# Minibinder interface with a HIT domain-containing protein

Target, a HIT domain-containing protein from the Terrabacteria group (possibly one domain of it): MKPAAACFVCQKVRGEIAIPGGLIYRDELVQATHLFPNRQGLVYLGYLMIEPLRHAPELADLTVEEAQAIGLLMSRLSRALKEILKAEHVYAFVLGDDVPHLHLHLVARHRGAPQQYRGVHVTEWPEAPRGGKAEIITLTARLHAFLAR

Starting design, a 64-residue minibinder: MDALLEHFKKKLSPEDFKKVEKLYNELIDKFEETGPTEKSWVRAYYKIYEILFDFVKDNGIPLH

Co-folded model of the target and the binder:
Amino acid sequence: MKPAAACFVCQKVRGEIAIPGGLIYRDELVQATHLFPNRQGLVYLGYLMIEPLRHAPELADLTVEEAQAIGLLMSRLSRALKEILKAEHVYAFVLGDDVPHLHLHLVARHRGAPQQYRGVHVTEWPEAPRGGKAEIITLTARLHAFLAR
Amino acid sequence: MDALLEHFKKKLSPEDFKKVEKLYNELIDKFEETGPTEKSWVRAYYKIYEILFDFVKDNGIPLH
């Protein structure tokens, strides 16, 4: 297992790496952020990352409490994405092949996504709503406020 | 500036940062040739951080 200092997610949890928009949510077990833009300054809007604060490699390594916290957060954020972005559906998946800190992808399907792009391929939709830092800041604030209700 | 590069810029001398930035650009340029998507960005970015951290450690470059 790689030490925490070599782990991007651990550094993100420690606040050593700044994420545009900051935290959507954080408690003692779990956090959520919006995915940061690529080198061209753009990202699929409504692409969220959910991670345990502890360096847990995979779903199988979660404690019961962590699994409950992640499950609840997935449900709450799915509801938020449907209300705020009018998402038709929300995808949740874990890949994590060679990045040994669990990071769950929670991705809104916006209205109008063609059938061929549904599922884990939704970000390949060329006309998908994308944004930069300003849009992420706004969306993160709205999601954070939704969860605080 | 990219949050990954910003992290190293804050912790390295200007000279050492140039070394890290060069490696970052080489890795990112190679990755961008693959036609990336968001899920591949997540994987690549997290892996690139690990490579840069190991480079800094393996070359005895001080992190402040």

## The site

The binder's third helix lies across a largely hydrophobic target surface that includes Phe8, Leu35, Phe36 and Val99, flanked by Arg130 and Lys2. Helix 1 reaches target Glu16 and Ile17, and helix 2 meets target Arg39.

None of these binders has been made or tested; structures and outcomes alike are computed. Each trial starts from the working design, the best so far, and is compared with it.

## Polar contacts and the front of helix 3

Trial 1 is H7F+W41Y. Binder His7 hydrogen-bonds to the backbone of target Glu16 and touches Ile17, while Trp41 rests against target Asn38 and Val43. The pair is predicted to weaken binding greatly and is dropped. The binder has no reliable placement, so neither edit can be singled out, although phenylalanine cannot supply histidine's hydrogen bond.

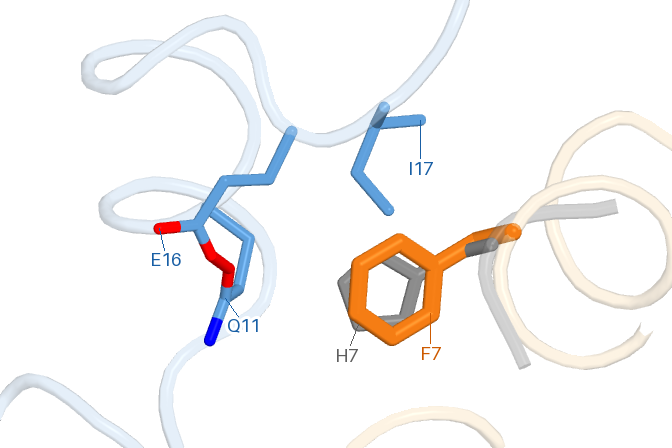
H7F beside target Gln11, Glu16 and Ile17, with the old side chain gray, the new one orange and target residues blue. Here and below, any dashes link polar atoms that lie close in one sampled model; the description keeps to bonds found in a majority of the models.

Trial 2 is D29E+E38K. Binder Asp29 forms a salt bridge with target Arg39. Glu38 forms one with target Arg130 and hydrogen-bonds to Thr123 and the Tyr44 backbone. Under these edits, the modelled interface becomes far weaker, and neither is kept. No dependable pose emerges, but putting a positive charge where an acid meets Arg130 is a plausible cause.

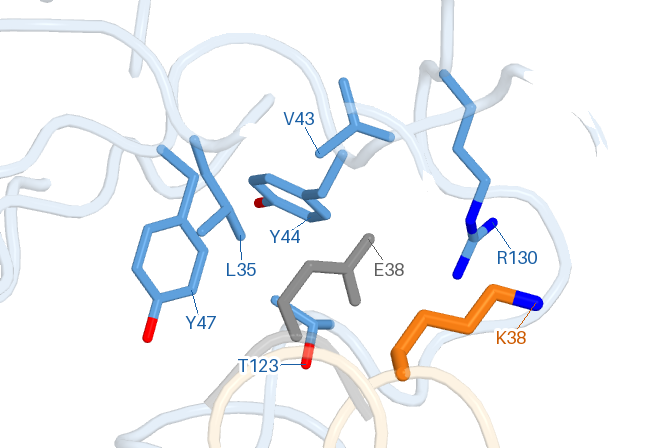
E38K among target Tyr44, Tyr47, Thr123 and Arg130.

Trial 3, E32V+R43K, changes two salt-bridging binder residues: Glu32, paired with target Arg39, and Arg43, paired with target Asp98. Grafting the edits onto the working design sharply loosens its predicted grip, so both are discarded. The new contacts are uncertain. Valine cannot form a salt bridge and lysine has a shorter reach than arginine, so either could contribute.

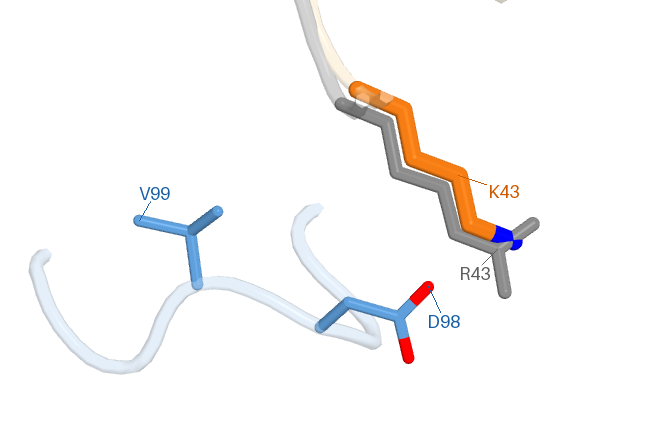
R43K near target Asp98 and Val99.

Trial 4 is R43D+F53Y. Binder Arg43 pairs with target Asp98, and Phe53 covers target Ala5 and Ala6. Introducing the edits is expected to raise binding, and both enter the working design. Asp43 only grazes target Leu95, Gly96, Val99 and His103, while Tyr53 keeps both alanine contacts. The Asp98 salt bridge goes, as does binder Lys39's hydrogen bond to the target Val120 backbone. A short polar residue may fit better at position 43, but the contacts do not explain the gain, and the edits share the credit.

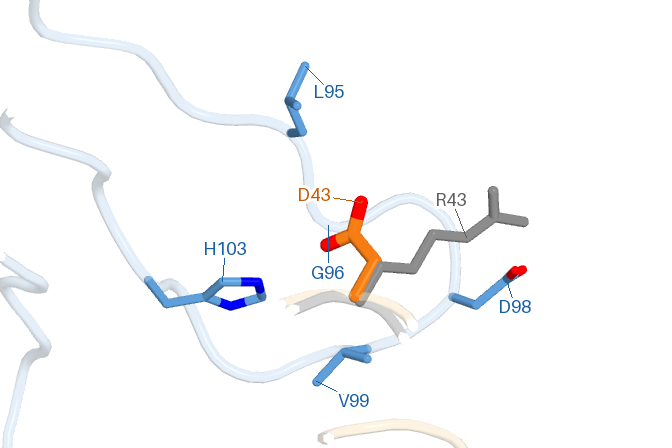
R43D beside target Leu95, Gly96, Asp98, Val99 and His103.

## The length of helix 3 and the surface around target Phe8

Trial 5 is W41Y+Y49P. Binder Trp41 touches target Asn38. Tyr49 hydrogen-bonds to the target Ala5 backbone and sits against Ala6, Cys7, Phe8 and Gln11. The pair greatly weakens predicted binding and is set aside. The complex cannot be modelled with confidence. Proline lacks a backbone amide hydrogen and probably disrupts helix 3, though W41Y, present in both this loss and trial 1, may also matter.

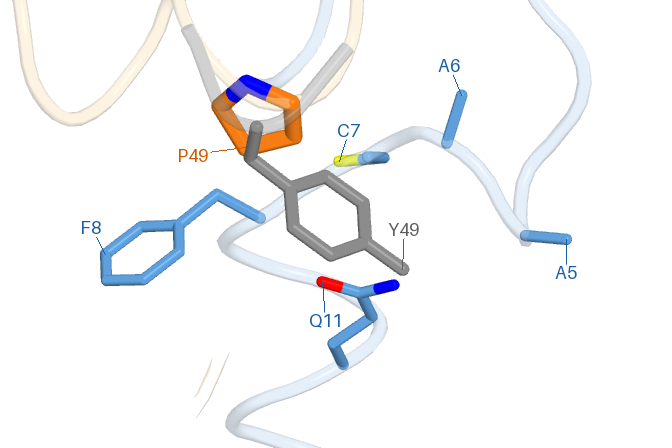
Y49P beside target Ala5, Ala6, Cys7, Phe8 and Gln11.

Trial 6 is E38Y+D43I. Binder Glu38 lies against target Leu35, Tyr44, Tyr47 and Thr123 while pairing with Arg130; Asp43 skims the target loop around Gly96. Under these edits, the computed interface becomes weaker, and the working design stands. Tyr38 instead meets target Phe93, Leu95 and Val120, with a backbone hydrogen bond to Thr123, and Ile43 just brushes target Asp98. Binder Lys39 loses its contacts with target Phe93 and Leu95. The new ring contacts probably fail to repay the lost salt bridge.

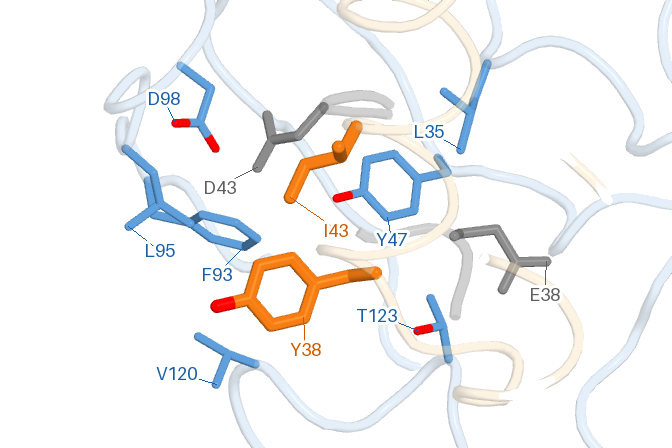
E38Y+D43I with target Phe93, Leu95, Asp98, Val120 and Thr123.

Trial 7 is D43L+Y53I. Binder Asp43 lightly contacts the same loop, and Tyr53 lies over target Ala5 and Ala6. Adding the pair is predicted to loosen the grip severely, so it is not carried forward. Without a trustworthy pose, any reason is tentative: leucine may sit poorly near the acidic loop, or isoleucine may cover the alanines less well than a flat ring.

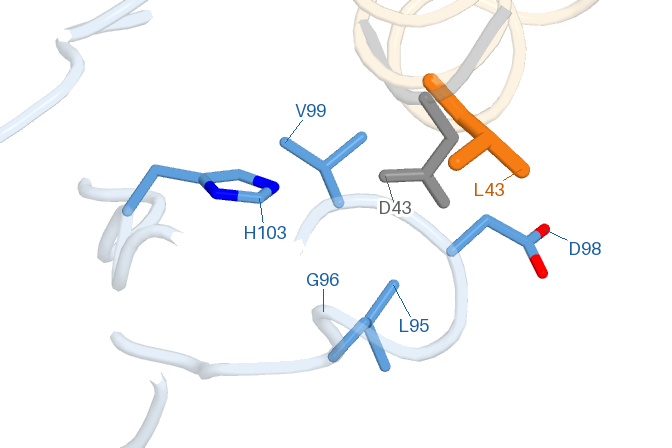
D43L beside target Leu95, Gly96, Asp98, Val99 and His103.

Trial 8 is L4F+E38L. Binder Leu4, in helix 1, touches target Phe8, and Glu38 holds target Arg130 and the Tyr44 backbone. Introducing the pair lowers predicted binding by a wide margin, and it is dropped. Phe4 reaches target Phe8 and Phe36, but Leu38 retains only target Tyr47, and binder Lys11 loses its salt bridge to target Glu16. The lost polar bonds may contribute, but this trial cannot separate the edits.

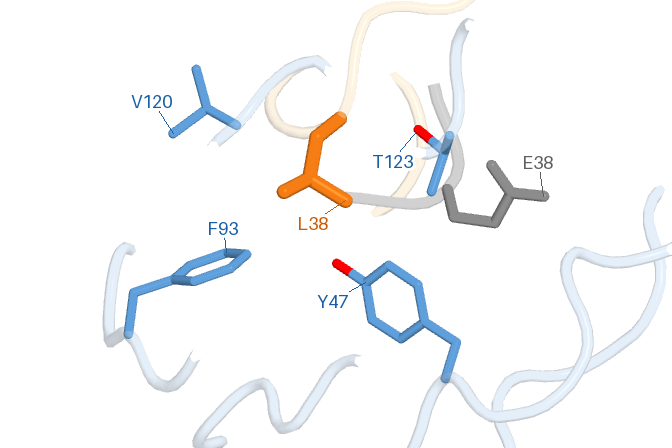
E38L near target Tyr47, Phe93, Val120 and Thr123, with the old binder laid onto the new pose.

Trial 9 is Y46R+D54G. Binder Tyr46 nestles among target Phe8, Val9, Val99 and His103 and hydrogen-bonds to Glu51; Asp54 pairs with target Lys2. The edits greatly weaken modelled binding and are discarded. Arg46 keeps those neighbours and forms a salt bridge with Glu51, but comes close to the positive target Lys12. Gly54 makes no lasting contact. Charge in a mostly hydrophobic pocket, repulsion from Lys12 and the lost Asp54 salt bridge are all plausible costs.

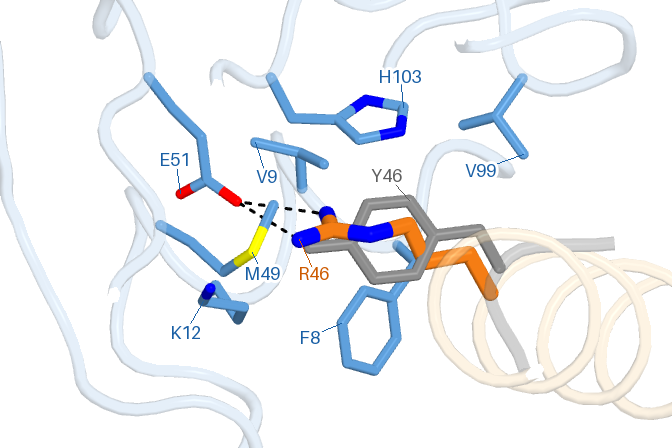
Y46R among target Phe8, Val9, Lys12, Glu51, Val99 and His103.

Trial 10 is E38L+Y45A. Binder Glu38 bonds to target Arg130 and Tyr44, and Tyr45 leans on target Phe36. Under these edits, the interface is expected to become weaker, so neither stays. Ala45 still touches Phe36, whereas Leu38 makes only glancing contact with target Leu95. Like lysine and tyrosine, leucine cannot pair with Arg130, which suggests a need for the acid, although position 38 has not been changed alone.

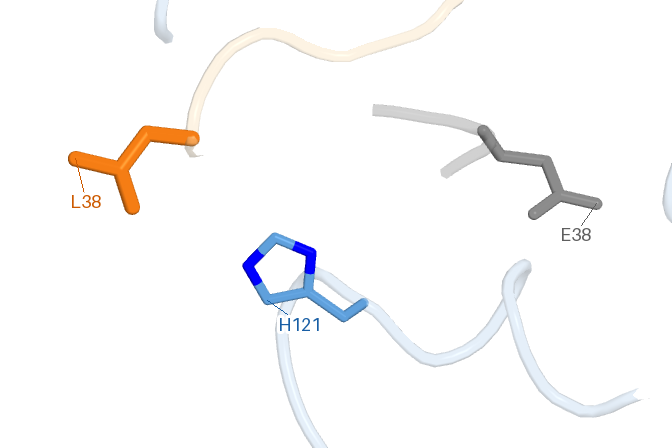
E38L near target His121, with the old binder laid onto the new pose.

Trial 11 is L4F alone, at the binder leucine that touches target Phe8. Grafting it onto the working design greatly loosens the computed grip, and Leu4 stays. Phe4 still touches Phe8, but binder Tyr49 loses its hydrogen bond to the target Ala5 backbone. The larger ring may shift how the helices sit, though the contact changes are small for such a loss. L4F could therefore account for much of trial 8's result.

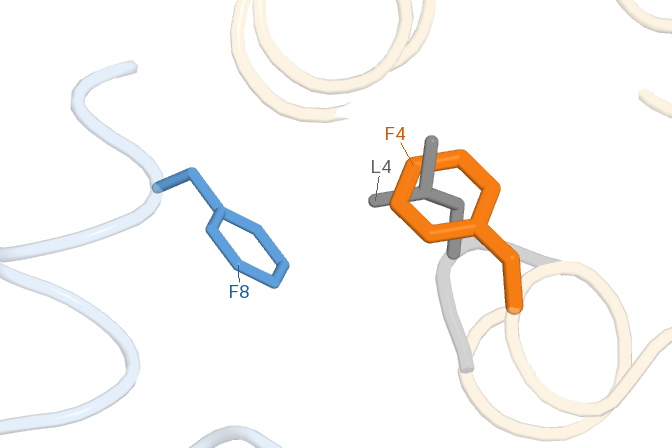
L4F beside target Phe8.

## Helix 2 and the far end of helix 3

Trial 12 is N25Y+E50I. Binder Asn25 only brushes target Arg39, while Glu50 forms a salt bridge with target Lys2. Introducing the pair is predicted to lower binding steeply, and it is dropped. No reliable structure results. Removing an acid from beside Lys2 is one possible cause, and crowding by Tyr25 is another.

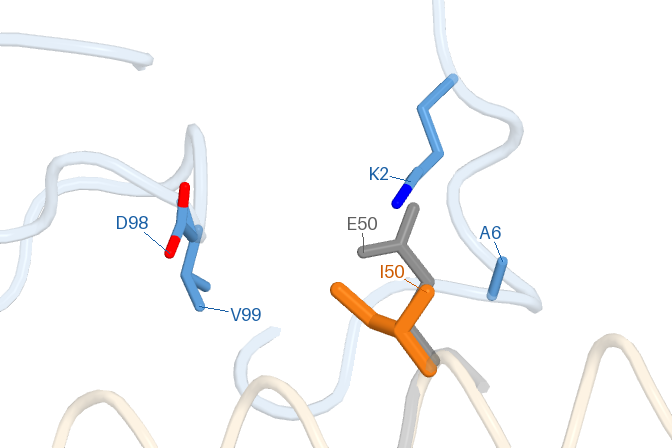
E50I with target Lys2, Ala6, Asp98 and Val99.

Trial 13 is E32D+Y49F. Binder Glu32 pairs with target Arg39 and hydrogen-bonds to Gln40; Tyr49 bonds to the target Ala5 backbone. The edits greatly weaken predicted binding and are not kept. Asp32 scarcely reaches Arg39, and Phe49 settles against target Phe8, Gln11 and Ile17 without the Ala5 bond. Both edits are chemically conservative, yet each seems to remove the length or the hydroxyl that a polar contact needs.

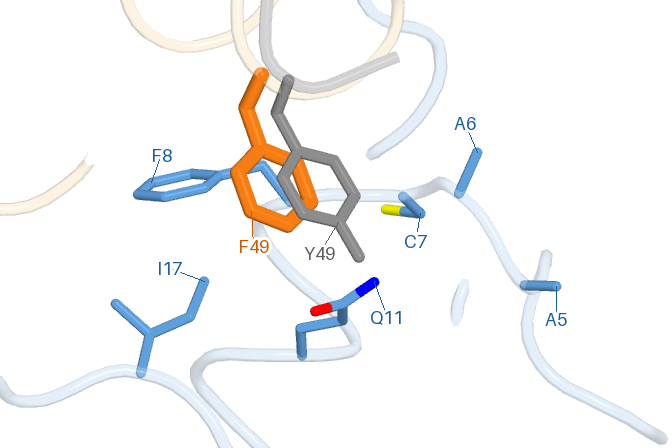
Y49F beside target Ala5, Phe8, Gln11 and Ile17.

Trial 14 is I28M, at a helix 2 residue that rests against target Arg39. Under this edit, the modelled interface becomes stronger, and Met28 joins the working design. It keeps the Arg39 contact, and binder Tyr24 now touches that arginine too, although Glu32 loses its bond to target Gln40. Flexible, unbranched methionine may let helix 2 fit more closely around the arginine's long side chain.

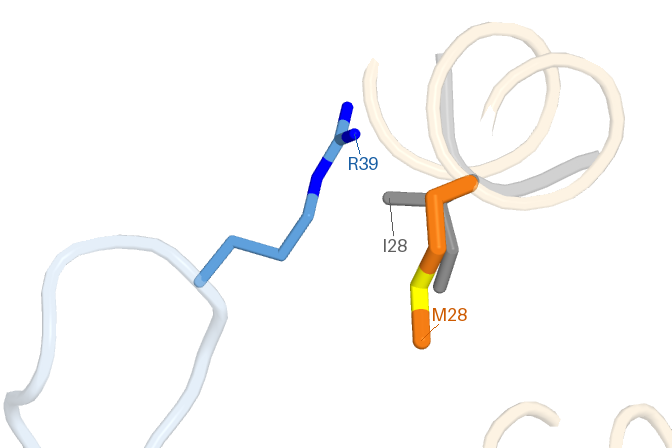
I28M beside target Arg39.

## The target's N-terminal helix and loop

Trial 15 is A3V+K11R. Binder Ala3 touches target Phe36, and Lys11 pairs with target Glu16. Grafting the edits onto the working design improves its predicted grip, and both are carried forward. Val3 contacts target Phe8 as well as Phe36, and Arg11 keeps the salt bridge while adding a hydrogen bond to the Glu16 backbone. Elsewhere, binder Thr37 gains a hydrogen bond to target Thr123, while Trp41 and Tyr46 lose theirs to target Phe36 and Glu51. Fuller hydrophobic packing and arginine's extra donors may both help; neither edit is isolated.

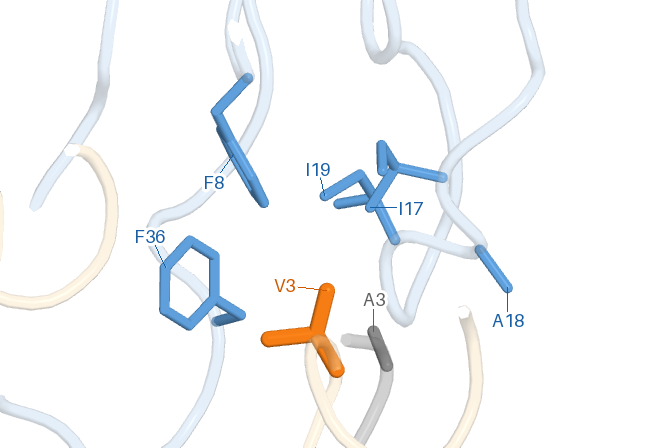
A3V among target Phe8, Ile17, Ala18, Ile19 and Phe36.

Trial 16 is Y49F alone. Binder Tyr49 bonds to the target Ala5 backbone and touches Ala6, Cys7, Phe8 and Gln11. Introducing the edit is expected to lower binding, so tyrosine stays. Phe49 keeps target Phe8 and Gln11 and gains Ile17, but loses Ala5, Ala6 and Cys7. Binder Arg11 also loses its salt bridge to target Glu16. Since only a hydroxyl is removed, its hydrogen bond probably holds the ring in place.

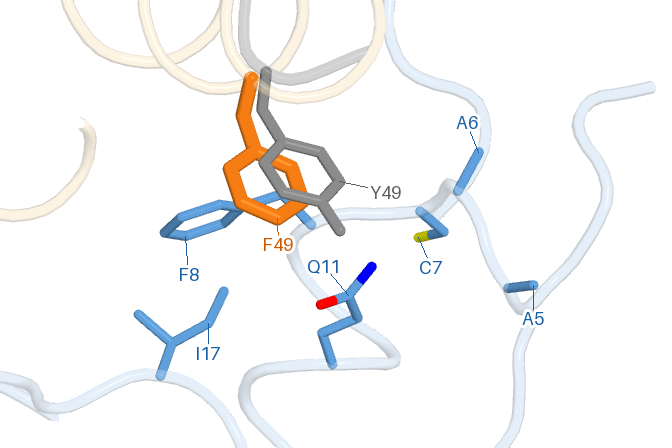
Y49F with target Ala5, Ala6, Cys7, Phe8, Gln11 and Ile17.

Trial 17 is H7A+Y49F. Binder His7 and Tyr49 hydrogen-bond to the target backbone at Glu16 and Ala5, respectively. The pair weakens computed binding and is dropped. Ala7 touches only target Ile17, and Phe49 contacts target Cys7, Phe8, Gln11 and Ile17. Binder Arg11 trades its bonds to target Glu16 for one to Gln11. The lost backbone bonds are a likely cause, but Y49F is unfavorable alone, so the effect of H7A is unclear.

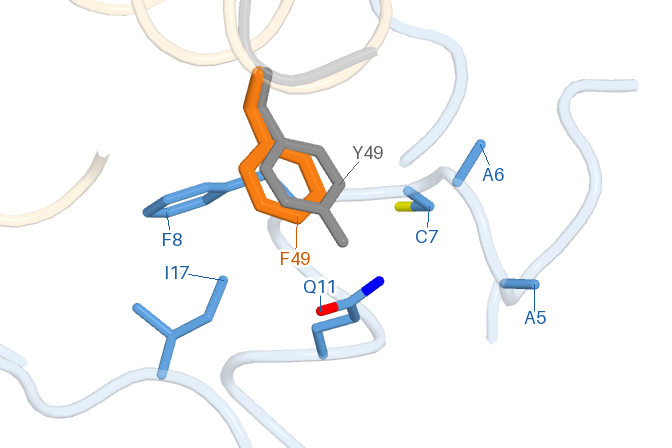
Y49F near target Ala5, Cys7, Phe8, Gln11 and Ile17.

## The whole interface

The best design overall carries A3V+K11R+I28M+R43D+F53Y: MDVLLEHFKKRLSPEDFKKVEKLYNELMDKFEETGPTEKSWVDAYYKIYEILYDFVKDNGIPLH

It is predicted to bind far better than the starting design, and its interface is modelled with confidence. In this complex, binder Asp43 hydrogen-bonds to target His103 and the Gly96 backbone, and binder Glu6 pairs with target Lys133.

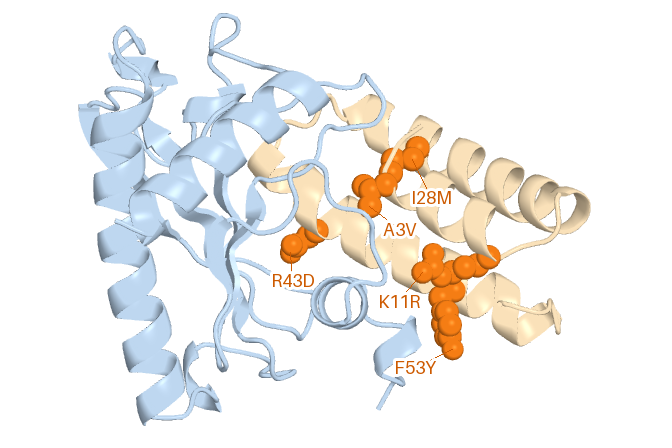
The final complex, with the target pale blue, the binder pale orange and side chains that differ from the start as orange spheres.

## What the target wants from a binder

The predictions favor a helix 3 with a hydrophobic, largely aromatic face. Binder Trp41, Val42, Tyr45 and Tyr46 cover the target surface around Leu35, Phe36 and Phe8, and Tyr53 covers target Ala5 and Ala6. Position 49 favors tyrosine, whose hydroxyl can reach the target Ala5 backbone. Acids complete this helix: Glu38 for target Arg130, Glu50 and Asp54 for target Lys2, and a short Asp43 beside target Gly96. The evidence for these acids comes from contacts and paired edits.

On helix 2, the predictions favor surrounding target Arg39 with a flexible Met28 and the acids Asp29 and Glu32. On helix 1, they favor modest aliphatic side chains, Val3 and Leu4, against target Phe8, with the hydrogen-bond donors His7 and Arg11 facing target Glu16.

The clearest things to avoid are phenylalanine at binder position 4 or 49, each of which lowers predicted binding on its own. Paired edits also argue against replacing the acids at 32, 38, 50 and 54, and against tyrosine at 41, a hydrophobic residue at 43, a positive charge at 46 or proline within helix 3.